The target was a type II toxin-antitoxin system VapC family toxin from Acidobacteriota, possibly a single domain of it.

Target sequence: MKYLLDTCTISEVTKNSPDRNVVSWYESREETRLYLSVITVGEIERGIYGLPRSRKRTRLEKWFYDEVIPGFHGRILDIGLRTMATWAKLAIDLRKMGIVRPSFDSLLEATSIEHNLILATRNVRNFQQSAATIFNPWDR

Starting binder sequence: MRERLERELKALKKTRESLRAEIARLEAAGDPADEDRLEELRRQLRQARRERNRVYRMLFAIDDAENQ

Every structure and every effect on binding described here was predicted by computation, and none was measured.

## Variant 1: R52E

With R52E, in the binder's second helix, predicted affinity fell. R52 had packed against the target's E67 and formed a salt bridge with it. Glutamate put a negative charge beside that same carboxylate, so an attraction probably became a repulsion. The starting design remained the running best.

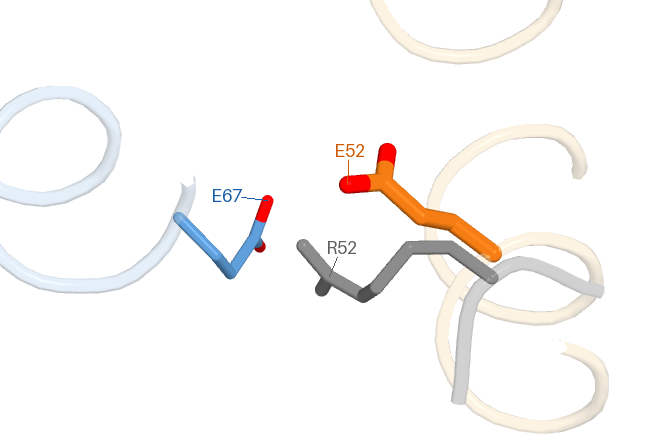
R52E beside the target's E67, with the old side chain gray, the new one orange and target residues blue. In every panel, a dashed line is a polar contact in that particular model; only those that persist from model to model count as bonds in the text.

## Variant 2: L59D

The second-helix edit L59D was expected to hurt badly. The binder's L59 had rested against the target's R59, and with aspartate there the complex could not be modelled with confidence. An acid might seem a natural partner for arginine, but arginine also offers a long hydrocarbon stem, which the leucine may have been covering. The edit was dropped.

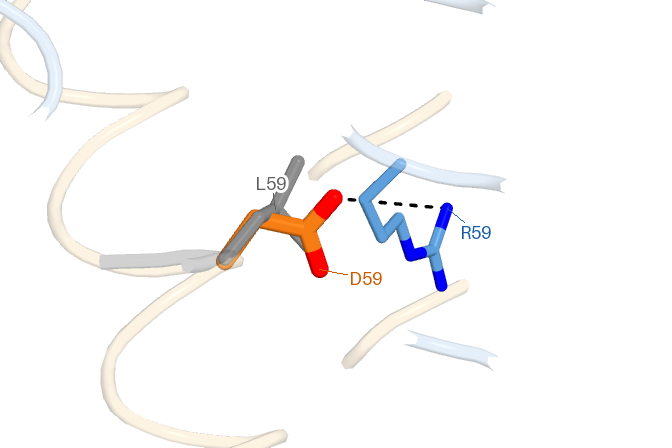
L59D next to the target's R59.

## Variant 3: N53I/R57K

Predicted affinity rose with N53I/R57K, both in the second helix. N53 had hydrogen-bonded to the target's E27, whereas isoleucine packed against both E27 and Y26. R57 had formed a salt bridge with E27 and touched the target's V13, K15 and P18; lysine lay against V13 and V23 instead.

Nonpolar packing may have been worth more here than the polar links to E27, though neither edit could be credited alone. Both were carried forward in the new running best.

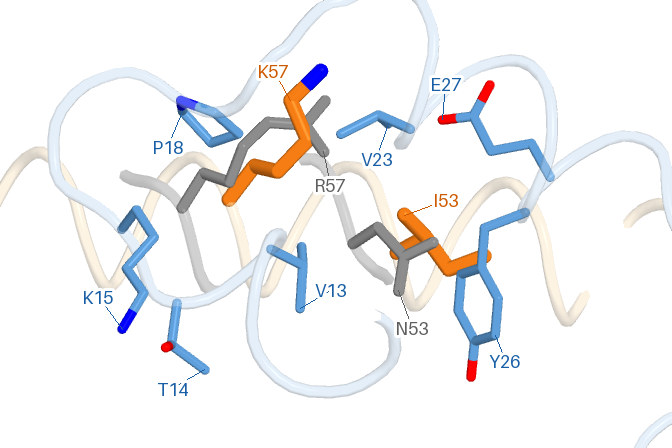
N53I and R57K among the target's V13, K15, P18, V23, Y26 and E27.

## Variant 4: K13Q/R49Q

K13Q/R49Q brought a steep fall in predicted affinity. K13, in the first helix, had only grazed the target's D66. R49, in the second, had hydrogen-bonded to the backbone of the target's Y26, E27 and R29 while packing on Y26 and E31.

The variant had no reliable placement and was discarded. Glutamine lacks arginine's reach and its fan of hydrogen-bond donors, which made R49Q the likelier cause, although it was not tested separately.

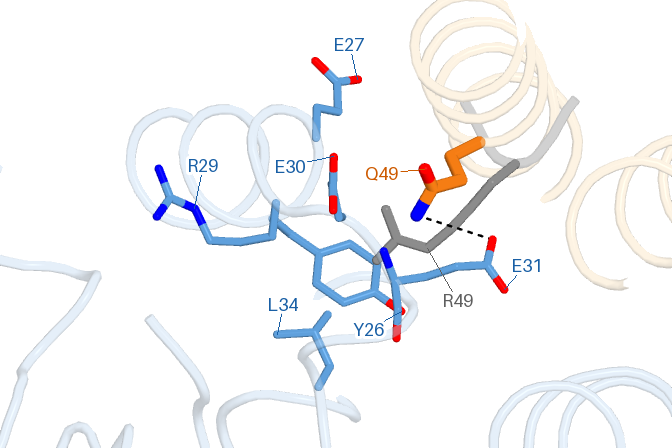
R49Q near the target's Y26, E27, R29 and E31.

## Variant 5: I53F/F60L

Combining I53F and F60L was expected to hurt severely. I53 had fitted against the target's Y26 and E27, while F60, later in the second helix, had nestled among the target's T14, R59, L60 and W63. No dependable binding arrangement emerged. A ring may have crowded the first site, or leucine may have underfilled the second. Neither edit was kept.

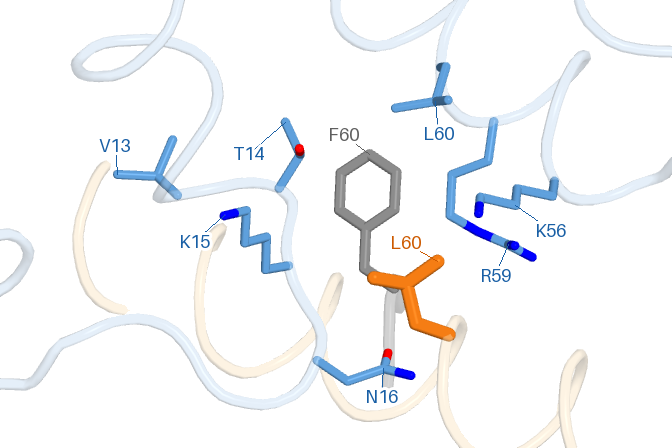
F60L with the target's T14, R59 and L60 nearby.

## Variant 6: R52F

Predicted affinity fell sharply with R52F. Phenylalanine could not reproduce arginine's salt bridge to the target's E67, and the binder's position on the target became uncertain. As with glutamate earlier, the result suggested that this site favored a positive charge. R52 stayed.

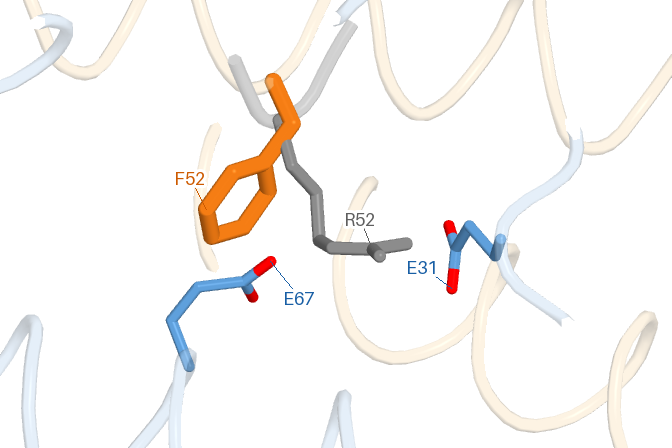
R52F near the target's E31 and E67.

## Variant 7: F60L

On its own, F60L caused a large drop in predicted affinity and was not kept. Without the ring that had packed on the target's T14, R59, L60 and W63, no trustworthy complex was found. This running best apparently depended on that broad contact, and F60L could have accounted for the loss in variant 5 without any contribution from I53F.

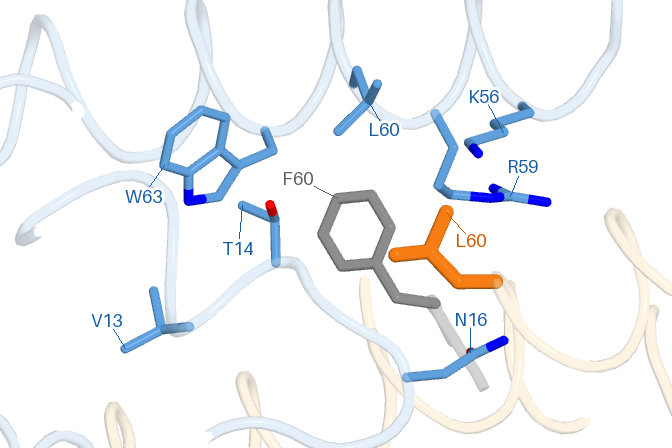
F60L facing the target's T14, R59, L60 and W63.

## Variant 8: E6Q/D63E

The pair E6Q/D63E was expected to hurt greatly. Both original residues, E6 in the first helix and D63 in the second, had formed salt bridges with the target's R59. Neutral Q6 made only slight contact with it. E63 kept its bridge and extended its packing from the target's R55 to K56 and R59.

The lost charge at position 6 was a plausible cause, but the longer acid at 63 could also have been a poor fit. Both edits were left behind.

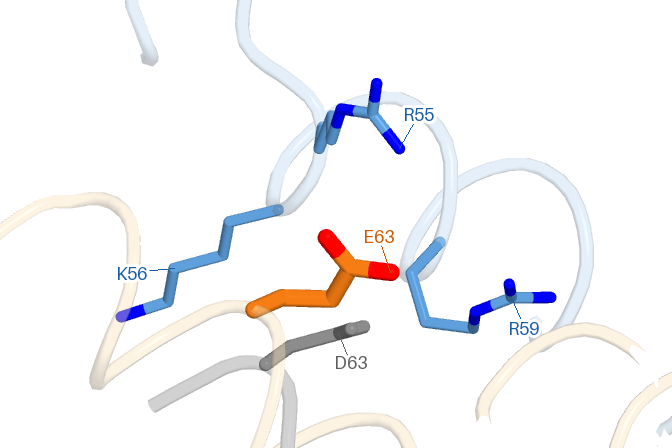
D63E alongside the target's R55, K56 and R59.

## Variant 9: R46Y/R52Y

With R46Y/R52Y, predicted affinity fell a long way. These second-helix arginines had formed salt bridges with the target's E30 and E67, respectively. Tyrosine can donate a hydrogen bond but offers no positive charge, and the variant had no convincing bound structure. Given the earlier results at position 52, the separate cost of R46Y remained unknown. Both arginines were retained.

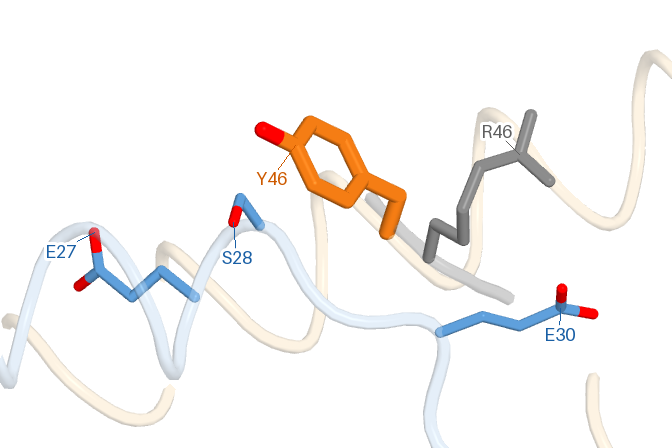
R46Y near the target's E27, S28 and E30.

## Variant 10: L45M

L45M left predicted affinity essentially unchanged. Leucine at this second-helix position had just brushed the target's E31, and methionine did the same. The site seemed too peripheral for a swap between similar nonpolar side chains to matter, and the running best kept L45.

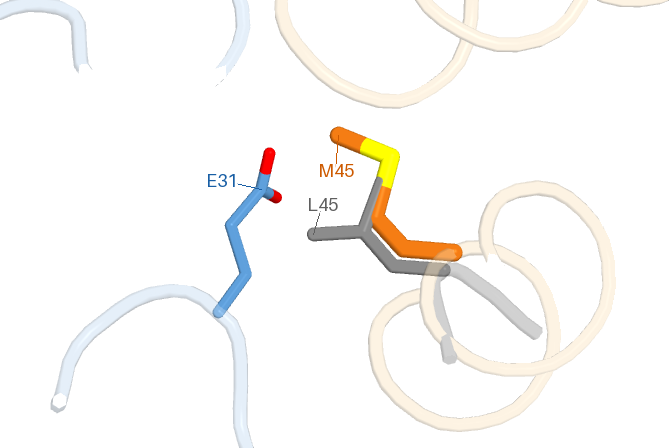
L45M beside the target's E31.

## Variant 11: F60A/D63S

F60A/D63S was expected to do serious harm. Alanine removed the ring that had lain against the target's T14, R59, L60 and W63, while serine removed the acid paired with R59. The binder could no longer be placed with confidence. Losing packing and charge around the same target arginine probably left this end poorly held, and the pair was rejected.

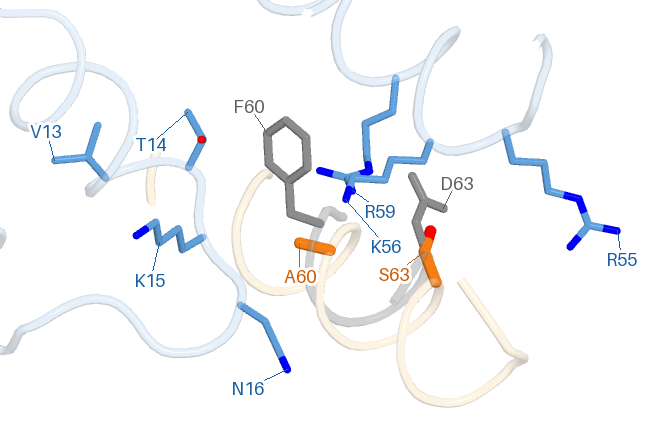
F60A and D63S near the target's T14, R55, K56 and R59.

## Variant 12: R50K/R52H

Predicted affinity fell heavily with R50K/R52H. Lysine at 50, in the second helix, packed on the target's E27 as arginine had. Histidine at 52 still touched the target's E67, but through a hydrogen bond in place of the salt bridge. The binder's R20 also lost its hydrogen bond to the backbone of the target's P70.

A shorter, mostly neutral histidine was probably a weak substitute for R52, though R50K may have contributed. The running best did not change.

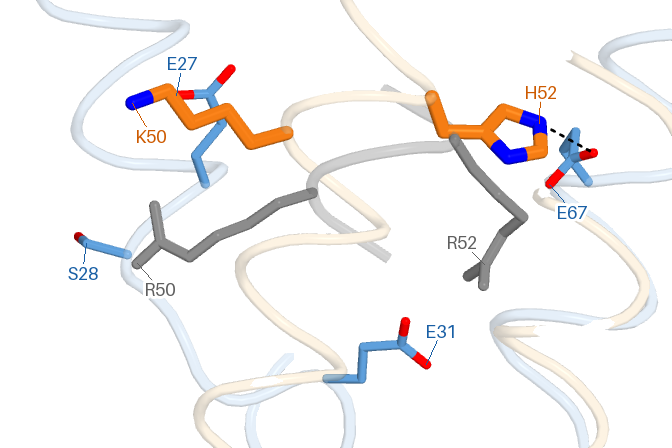
R50K and R52H with the target's E27 and E67.

## Variant 13: I23R/F60L

I23R/F60L was expected to help. I23, in the first helix, had made no consistent contact with the target; arginine reached the target's E31, packing on it and forming a salt bridge. Leucine at 60 kept contact with the target's R59 and L60 but gave up T14 and W63. Nearby in the acidic region, a salt bridge to the target's E30 passed from the binder's R46 to R42.

Since F60L alone had been so costly in the same background, I23R made the difference, perhaps by anchoring the binder well enough to tolerate a smaller residue at 60. Whether R23 would have done better still with F60 was not tested. Both edits entered the running best.

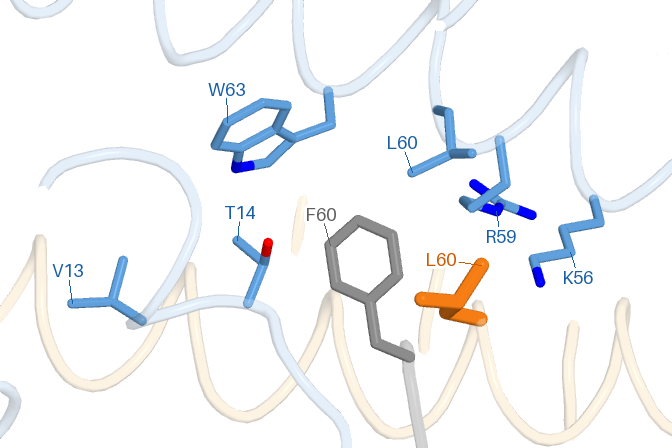
F60L amid the target's T14, R59, L60 and W63.

## Variant 14: K57R

Restoring arginine with K57R made no appreciable difference to predicted affinity. In this background either side chain hydrogen-bonded to the backbone of the target's V13, with lysine packing on T14 and arginine on P18. The two long, basic residues appeared interchangeable, which hinted that N53I had mattered more in variant 3. K57 was kept.

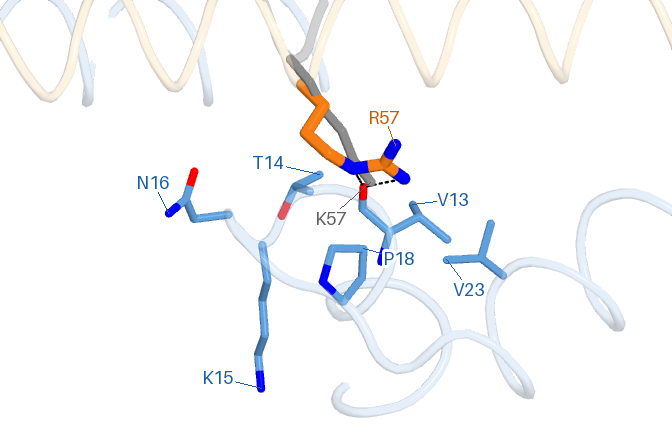
K57R near the target's V13, T14 and P18.

## Variant 15: L59V

With L59V, predicted affinity fell. Valine still packed on the target's R59, although a hydrogen bond from the binder's N67 to the target's S54 disappeared. Valine is shorter than leucine and less suited to a helix, so it may have covered the arginine less well or unsettled the helix end. The milder penalty than with aspartate fitted a preference for a nonpolar side chain. L59 remained.

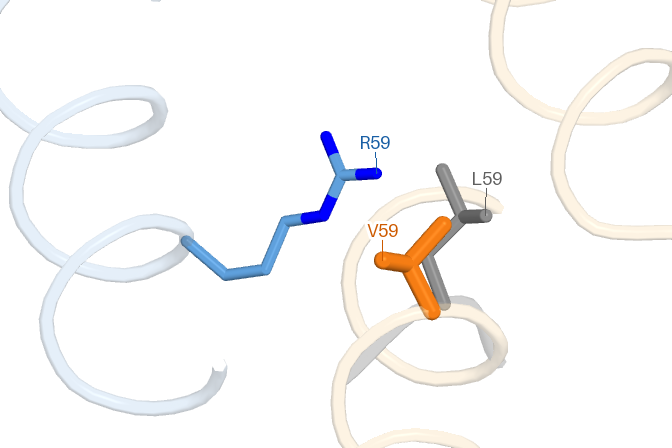
L59V against the target's R59.

## Variant 16: K13L

Predicted affinity rose with K13L. In the running best, K13 had come to form a salt bridge with the target's D66, and leucine kept only the packing. Elsewhere, the binder's E6 gained packing on the target's R59, R20 met G71, and R49 gained a hydrogen bond to the backbone of E27, while some other contacts faded.

The local contacts did not explain the gain. An exposed salt bridge can be worth little, and leucine may have helped the helices settle against the target. K13L was carried forward.

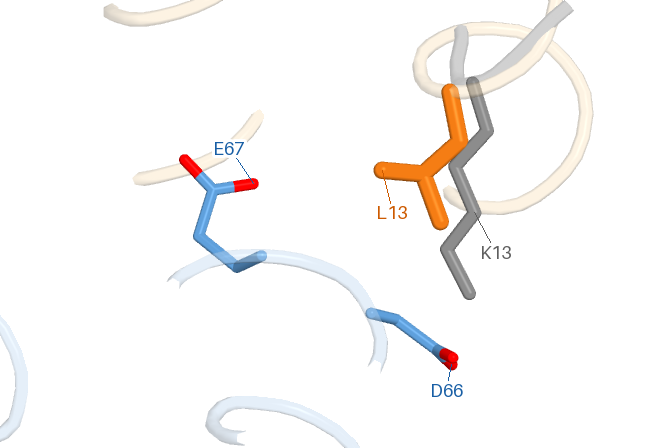
K13L beside the target's D66 and E67.

## Variant 17: R23W/Y56D

R23W/Y56D was expected to hurt considerably. Tryptophan at 23 packed on the target's T32 and forfeited the salt bridge to E31. Y56, in the second helix, had lain against the target's W63 and E67, whereas aspartate scarcely reached R59 and W63. The binder's E6 also lost its bridge to R59.

The pair removed both a charge match and an aromatic contact, and either loss could have been responsible. It was not adopted.

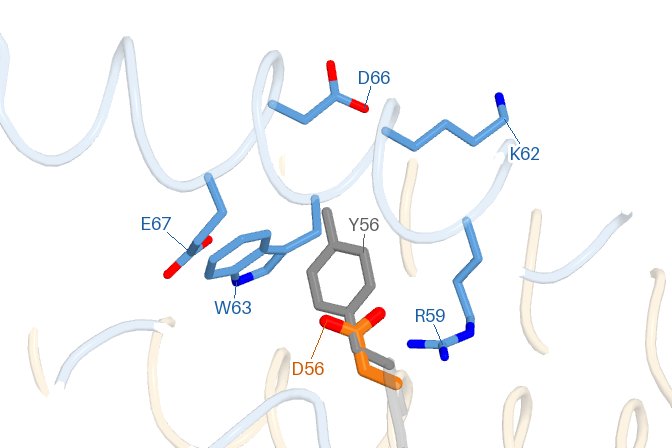
Y56D near the target's R59, W63 and E67.

## Variant 18: I53A/Y56M

A large fall in predicted affinity followed I53A/Y56M. I53 had by now packed on the target's V13 and Y26, and alanine made no lasting contact. Methionine at 56 touched the target's W63 and R59 but no longer E67. Thinner packing in the middle of the second helix was the likely reason, though the edits' shares could not be separated. The running best stood.

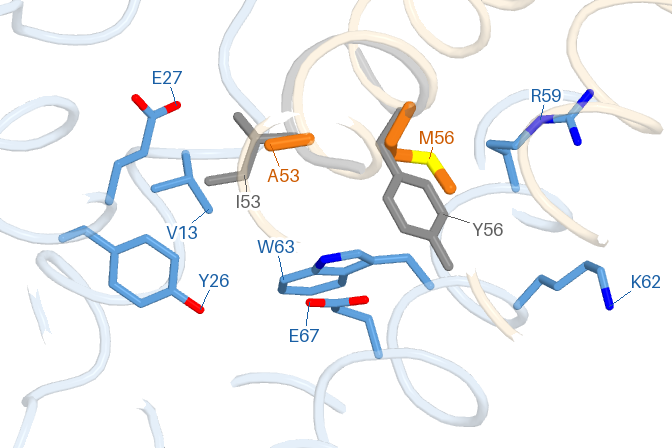
I53A and Y56M with the target's V13, Y26, R59, W63 and E67.

## The final design

The best design overall was variant 16, which carried K13L/I23R/N53I/R57K/F60L. Its predicted affinity was far above that of the start, and its interface was modelled with confidence.

Final binder sequence: MRERLERELKALLKTRESLRAERARLEAAGDPADEDRLEELRRQLRQARRERIRVYKMLLAIDDAENQ

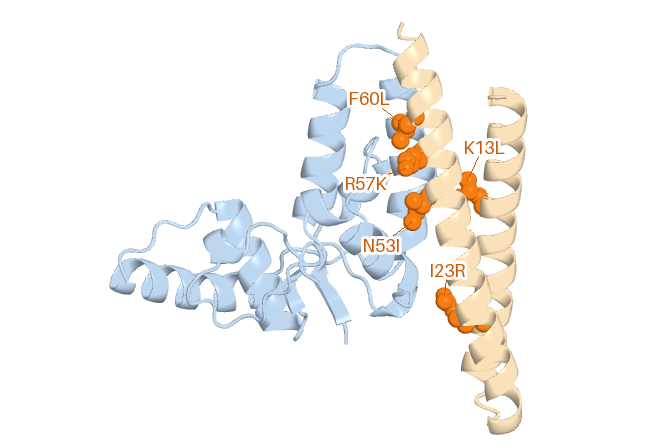
The whole final complex, with the target pale blue, the binder pale orange and the side chains that differ from the start as orange spheres.

## What the predictions favored

The predictions favored positive charge opposite the target's acidic residues. The clearest cases were the binder's R52 against E67 and R23 against E31, joined in the final model by R16, R20 and R46. R49 hydrogen-bonded to the backbone of the target's Y26, E27 and R29, a job that seemed to need arginine's reach. Opposite the target's basic R55, K56 and R59, the binder kept the acids E6, D63 and D64, though none was tested alone.

Between these charged regions, the preference was for substantial packing: isoleucine at 53 against the target's V13 and Y26, tyrosine at 56 against W63, and leucine at 59 along R59. Position 60 carried a large nonpolar side chain, with leucine tolerated only alongside R23. Leucine was preferred to lysine at 13, while 57 accepted lysine or arginine and 45 accepted leucine or methionine.

The predictions argued against acidic or aromatic replacements for R52, against aspartate or valine at 59, and against variants that shrank the side chains at 53 and 56. They also cautioned against judging an edit by charge or in a single background: an acid beside a target arginine was expected to hurt, giving up a salt bridge at 13 was expected to help, and the fate of F60L depended on an edit in the other helix.